Point mutations in a nanobody designed against SdhE

The starting design was a nanobody (VHH) for which modelling found no reliable placement on its target, the FAD assembly factor SdhE from Gammaproteobacteria. Binding was never measured, and all structures and outcomes here were computed predictions.

Target sequence: MANDDNLNKLFWHSRRGMLELDLVLLPFLEKHYQHISDQNKEYYAELLKCEDQDLFSWFLSRQKPEDPRLKQIVDVILEHHQPD

Starting nanobody: EVQLVESGGGVVQPGGSLRLSCAASGFTFSKGYMSWVRQAPGKGPEWVSMISGGNGVTKYADSVKGRFTISRDNSKNTLYLQMNSLRPEDTALYYCARDAYHRGEPSFDYSSQGTLVTVSS

The two are predicted to dock like this:
């Protein structure tokens, strides 16, 4: 189905090859992405266009994005993150 | 230097089960993202499943979801694929592969030679 194809594409874009990032993004995509707002889904797609250095700083060094759209989706992801 | 050696293939009737194993050496297995890939006779390769490093996030192709289970034992440097409810269309050469980390699609830099799984009545 078209929704499943989109989720598969998102999976391969969410996988960054940095284990620390992937342990944040991939569980979020699997468990929570389907339940967030359509606006936050759009912001997630914009987030995936960012460089790995920026993602690392926001998720692992707890720095804040300047773009309010990215800040919103980063906050949502971090609220759902389970430390495992 | 990287070596991947698979085992566990064979002939099985529809509805049966097989468990494939893949022994890895030459890299830090626990950090490596690993996949199973299959190639049916006369067809191109089809990605089947992936497991991330660590205690792993898993992903499955729609054609096998709910029937196949990927797992890893990092203490034994071994990747597994449990295949249940096998169908004739699962007949293929199965091999394990290490992820090359290209964004946007599955990609591999090393693979095993493959083990034949035949599902036939």
């Amino acid at each position: 189905m078209a929704n499943d194809d989109n989720l598969n594409k998102l999976f391969w874009h969410s996988r960054r090859g940095m284990l620390e990032l992937d342990l944040v993004l991939l569980p979020f995509l699997e468990k929570h992405y389907q339940h967030i707002s359509d606006q936050n889904k759009e912001y997630y797609a914009e987030l995936l266009k960012c460089e790995d250095q920026d993602l690392f700083s926001w998720f692992l060094s707890r720095q804040k994005p300047e773009d309010p759209r990215l800040k919103q989706i980063v906050d949502v992801i971090l609220e759902h993150h389970q430390p495992d | 230097e990287v070596q991947l050696v698979e085992s566990g293939g064979g002939v099985v009737q529809p509805g049966g089960s097989l468990r494939l194993s893949c022994a890895a050496s030459g890299f830090t297995f626990s950090k490596g993202y690993m996949s199973w890939v299959r190639q049916a006779p006369g067809k191109g390769p089809e990605w089947v499943s992936m497991i991330s490093g660590g205690n792993g996030v898993t992903k499955y192709a729609d054609s096998v979801k709910g029937r196949f289970t990927i797992s890893r034992d990092n203490s034994k440097n071994t990747l597994y694929l449990q295949m249940n409810s096998l169908r004739p269309e699962d007949t293929a050469l199965y091999y394990c592969a290490r992820d090359a980390y290209h964004r946007g699609e599955p990609s591999f830099d090393y693979s095993s030679q493959g083990t034949l799984v035949t599902v036939s009545s």

Numbering runs sequentially along each chain and follows no antibody scheme. Every mutation was made in the nanobody, and "the parent" means the best design at that point.

1. The first mutant carried p.Gly104Asp, putting an acid on a flexible CDR3 position that had no assignable contacts. Predicted affinity worsened. The complex remained uncertain, so no contact explained the decline, and Gly104 stayed.

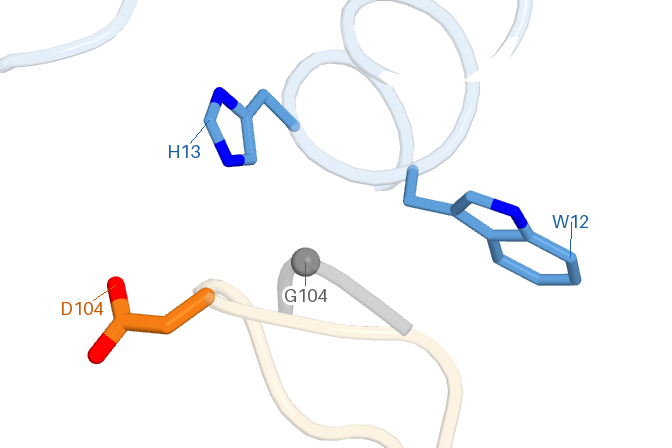
Close-up of p.Gly104Asp with target Trp12 and His13, showing the old residue in gray, the new side chain in orange and target residues in blue. In every panel, a dashed line is a polar contact in that particular model; some don't hold up in repeat predictions, and the text doesn't count them.

2. In p.Tyr101Met, a CDR3 aromatic, also without defined partners, became a slimmer, flexible hydrophobe. The prediction was a large improvement, and this mutant became the parent. The nanobody now had a defined position, with Met101 just brushing target Arg15 and Gly17. Such light contact suggested that removing an obstructive ring mattered more than anything methionine added.

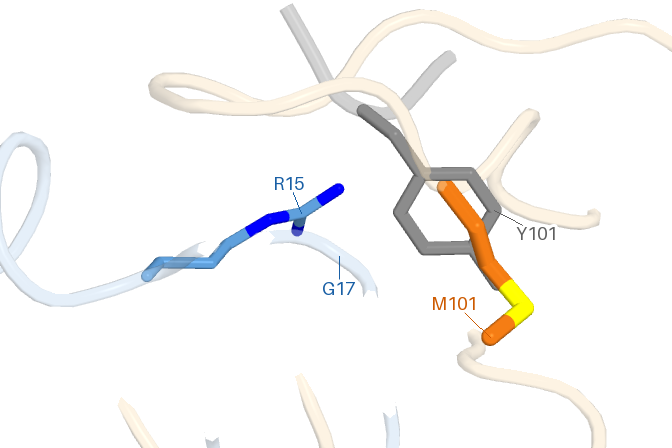
The p.Tyr101Met site with target Arg15 and Gly17.

3. With p.Arg103Tyr, tyrosine replaced an arginine that formed a salt bridge to target Asp52 and lay against target Arg16 despite their like charges. Binding was expected to be far weaker than the parent's. The placement became unreliable, perhaps because tyrosine could not reproduce the reach and charge of a guanidinium group, which can stack on another arginine.

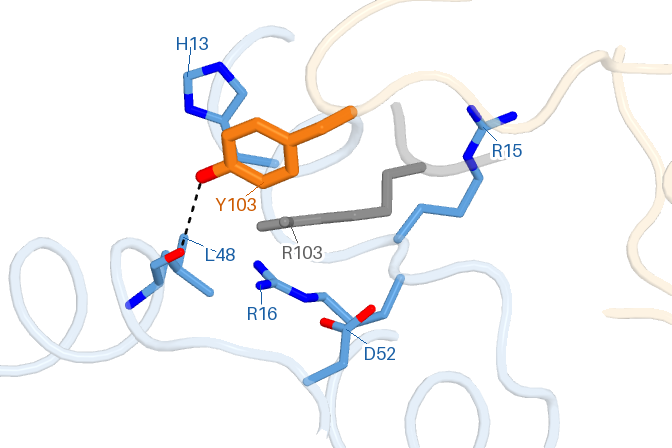
The p.Arg103Tyr site with target Arg15, Arg16, Leu48 and Asp52.

4. Next, p.Gly104Tyr changed a glycine that now hydrogen-bonded to target Arg15, including backbone to backbone. Judged against the parent, the modelled hold was much looser. No dependable arrangement emerged. So close a main-chain approach probably left little room for a side chain, consistent with the earlier aspartate result.

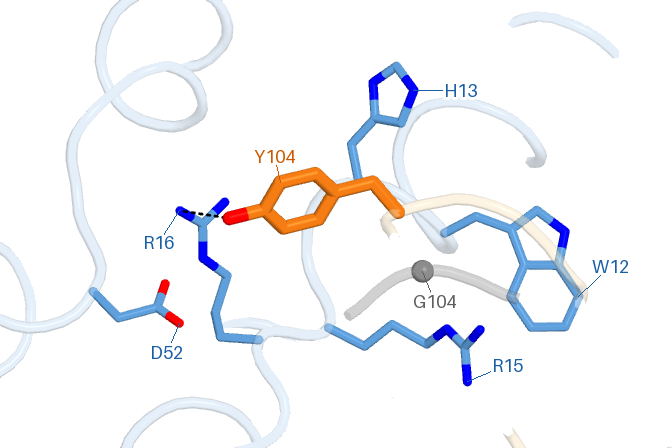
The p.Gly104Tyr site with target Trp12, His13, Arg15 and Arg16.

5. The p.Val57Trp mutation enlarged a valine nestled against target Phe11, Leu26 and Pro27. Computed affinity moved sharply downward. Trp57 kept the target's Leu26 and Pro27 and reached its Glu30, but lost Phe11, suggesting that the indole was too big to sit in this hydrophobic patch as valine had.

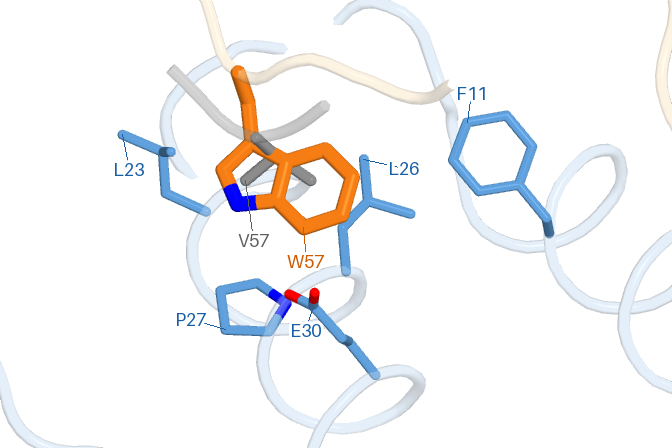
View of p.Val57Trp with target Phe11, Leu26, Pro27 and Glu30.

6. In p.Gly53Ser, a small polar side chain was added to a CDR2 glycine that grazed target Leu19 and Leu23. The mutation was predicted to be strongly affinity-reducing. The nanobody no longer settled in a clear position. Serine may have crowded the leucines or disfavored a backbone conformation open to glycine.

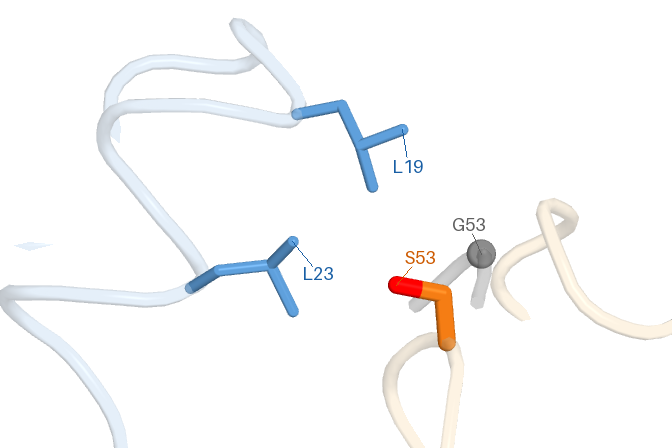
View of p.Gly53Ser with target Leu19 and Leu23.

7. The p.Lys59Phe mutation replaced a lysine that hydrogen-bonded to target Asn8 and ran along target Phe11 and Trp12. Predicted affinity worsened greatly. Phe59 touched target Phe11, Leu29 and Glu30, giving up Asn8 and Trp12. Binder Tyr33 lost its packing against target Leu19, and the backbone bond of binder Gly104 switched from target Arg15 to Trp12, so the whole interface appeared to have shifted.

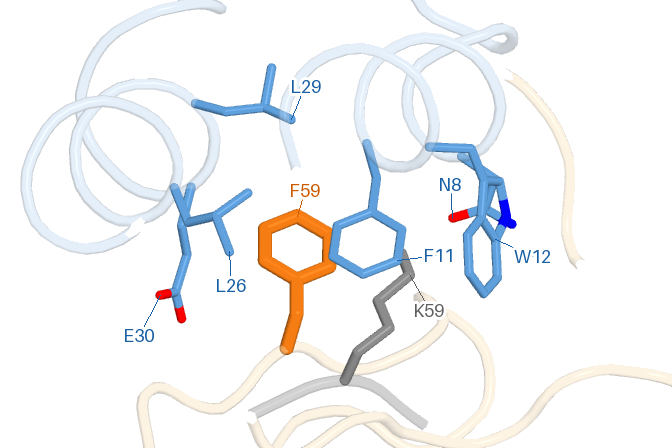
View of p.Lys59Phe with target Asn8, Phe11, Trp12, Leu29 and Glu30.

8. With p.Ser52Thr, a methyl group was added to a serine in marginal contact with target Leu23. The prediction was an improvement over the parent, and Thr52 was carried forward alongside Met101. Threonine lightly touched both Leu23 and Leu26 of the target, so the methyl plausibly filled a little space beside this hydrophobic helix face.

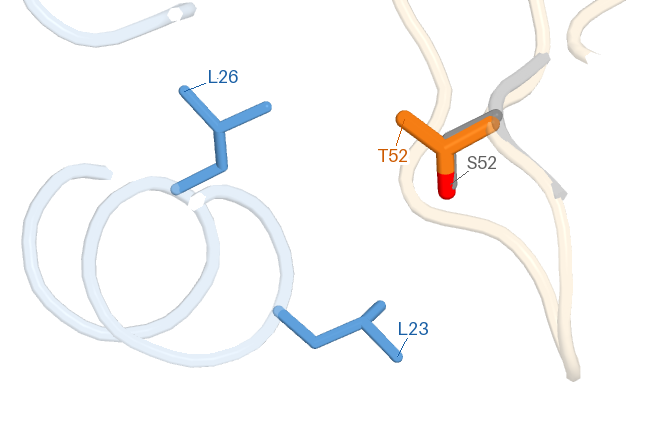
Close-up of p.Ser52Thr with target Leu23 and Leu26.

9. The p.Tyr33Trp mutation enlarged a tyrosine that rested against target Leu19 and Asp22, hydrogen-bonding to Asp22 and to the Leu19 backbone. Expected binding was far weaker than the new parent's. The complex became ill-defined, probably because the bulkier indole lacked a hydroxyl able to both donate and accept hydrogen bonds.

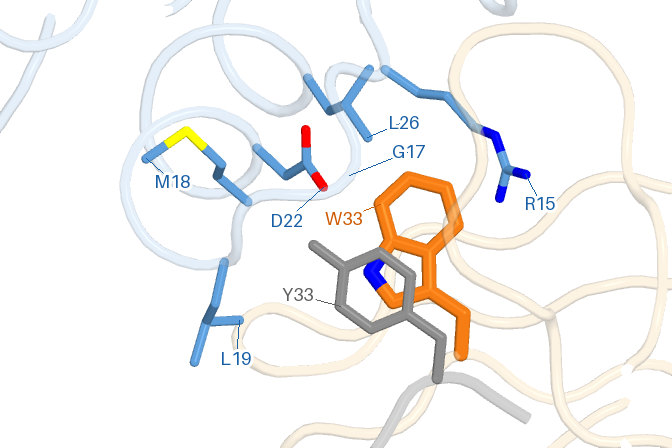
Close-up of p.Tyr33Trp with target Gly17, Met18, Leu19 and Asp22.

10. In p.Val57Asn, a polar residue of similar size replaced the valine contacting target Phe11, Leu26 and Pro27. The modelled hold was much looser than the parent's. Asn57 lost target Phe11, and binder Tyr33 lost its bond to the target Leu19 backbone, although binder Arg103 gained a salt bridge to target Asp52. Tryptophan had also lost Phe11, which pointed to that contact as valine's likely contribution.

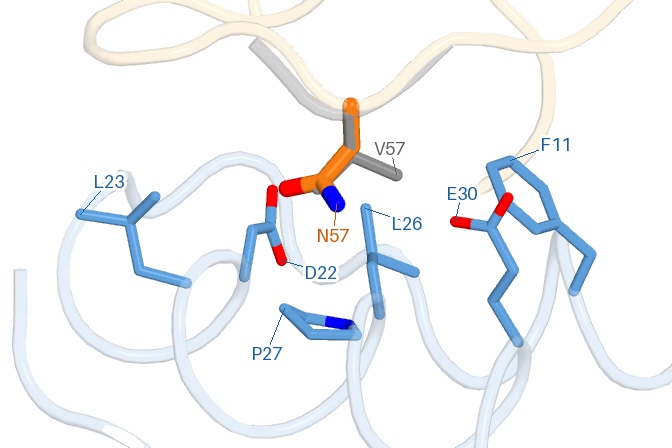
Close-up of p.Val57Asn with target Phe11, Leu26 and Pro27.

11. The p.Thr58Trp mutation put a large ring where threonine had only skimmed target Phe11. Computed affinity fell steeply. Trp58 found no lasting partner on the target. Meanwhile, binder Tyr33 moved from target Leu19 to Arg15 and Gly17, and binder Lys59 left target Trp12, so the damage was probably indirect.

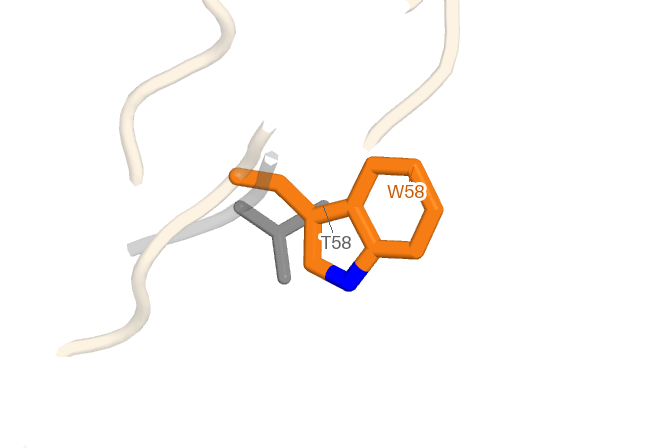
Close-up of p.Thr58Trp, with no target residue near enough to be drawn.

12. With p.Lys59Arg, the positive charge was kept at the position contacting target Asn8, Phe11 and Trp12. The prediction classed it as strongly affinity-reducing. On the target, Arg59 retained Asn8 and Phe11, added Leu7 and formed a salt bridge with Glu30, but lost Trp12. Binder Gly104 again switched from target Arg15 to Trp12, and binder Tyr33 lost its bond to the target Leu19 backbone. As with phenylalanine, new local contacts seemed to come at the cost of overall alignment.

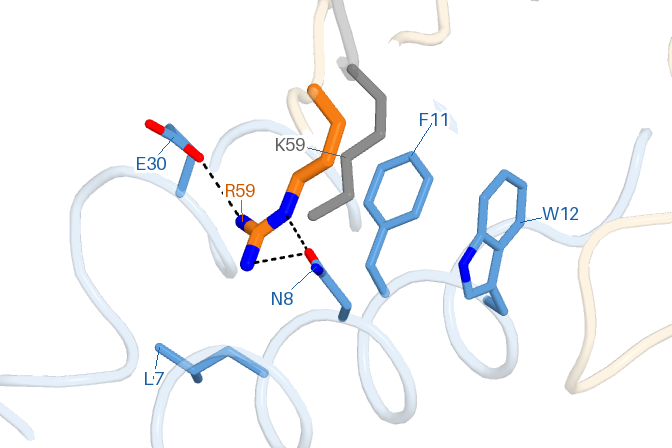
The p.Lys59Arg site with target Leu7, Asn8, Phe11, Trp12 and Glu30.

13. The p.Asp99Arg mutation reversed the charge of an aspartate salt-bridged to target Arg15. Predicted affinity worsened severely. No trustworthy placement remained, most likely because an attraction had become a repulsion between arginines.

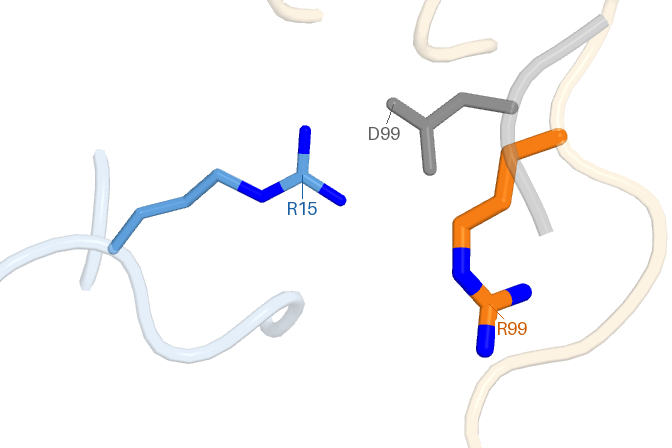
The p.Asp99Arg mutant laid onto the parent's pose, with target Arg15.

14. In p.Asp99Glu, the same partner of target Arg15 was lengthened by one methylene. The prediction was a large decline from the parent. The salt bridge survived, and binder His102 and Arg103 gained contacts. However, His102 lost its backbone bond to target Arg15, and binder Tyr33 lost its bond to target Leu19 and its packing against target Asp22. Length apparently mattered as well as charge.

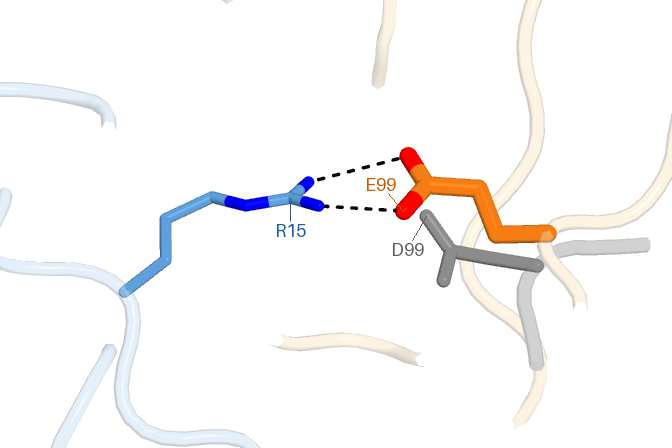
The p.Asp99Glu site with target Arg15.

15. With p.Tyr33Lys, a flexible cation replaced the ring bonded to target Leu19 and Asp22. Binding was expected to be much weaker than the parent's. The nanobody's position became uncertain, suggesting that a possible charge pair with target Asp22 was no substitute for tyrosine's shape and hydroxyl.

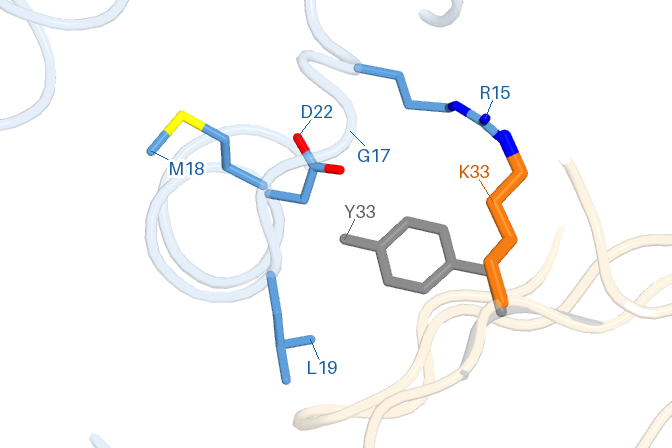
The p.Tyr33Lys mutant laid onto the parent's pose, with target Arg15, Leu19 and Asp22.

16. The p.Arg103Ile mutation replaced an arginine that, in this parent, lay against target Arg16 without the bridge to target Asp52. The modelled hold was far looser. As with tyrosine, no clear complex formed. Arginine's length and flat polar tip may have mattered even without that bridge, though its contacts did not fully explain so large an effect.

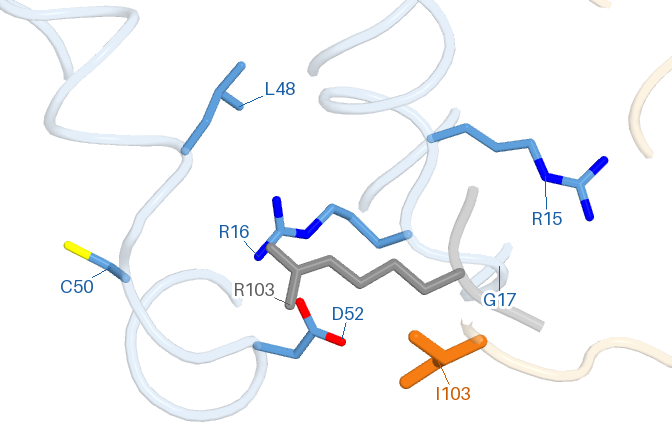
The p.Arg103Ile mutant laid onto the parent's pose, with target Arg16, Leu48, Cys50 and Asp52.

17. In p.Tyr33Met, a flexible hydrophobe took the place of the tyrosine engaging target Leu19 and Asp22. Computed affinity dropped sharply. The placement was again unresolved. Together with tryptophan and lysine, this suggested that the site needed the particular combination of ring and hydroxyl.

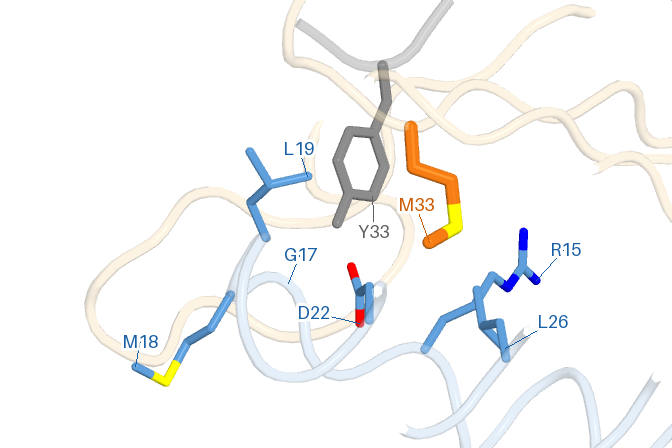
View of p.Tyr33Met with target Gly17, Met18, Leu19 and Asp22.

The best design overall was p.Ser52Thr/p.Tyr101Met, which had a confidently modelled interface and was predicted to bind far better than the start.

Final nanobody: EVQLVESGGGVVQPGGSLRLSCAASGFTFSKGYMSWVRQAPGKGPEWVSMITGGNGVTKYADSVKGRFTISRDNSKNTLYLQMNSLRPEDTALYYCARDAMHRGEPSFDYSSQGTLVTVSS

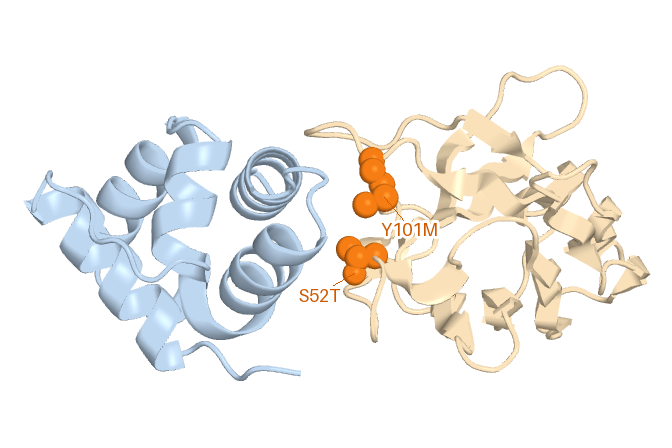
The whole final complex, with the target in pale blue, the binder in pale orange and the side chains from p.Ser52Thr/p.Tyr101Met as orange spheres.

The predictions favored a binder that paired precise polar contacts around the target's Arg15 loop with hydrophobic cover for the neighboring helices. Target Arg15 was held by the binder's short, acidic Asp99 and the backbones of its His102 and Gly104, while binder Arg103 lay along target Arg16. Binder Tyr33 supplied a ring and hydroxyl to target Leu19 and Asp22, with binder Lys31 also against Leu19. The target's aromatic pair, Phe11 and Trp12, was covered by binder Trp47, Met50, Glu105 and Pro106, together with a compact hydrophobe at position 57 and a lysine at 59 that also reached target Asn8.

At lightly contacting binder positions, the predictions preferred methionine to tyrosine at 101 and threonine to serine at 52. They argued against adding side chains to Gly53 or Gly104, placing tryptophan at 57 or 58, making 57 polar, or replacing Tyr33 or Arg103. Even charge-preserving swaps at 59 and 99 were disfavored, so keeping the hydrogen bonds to target Arg15 and Leu19 aligned appeared to be worth more than gaining another salt bridge.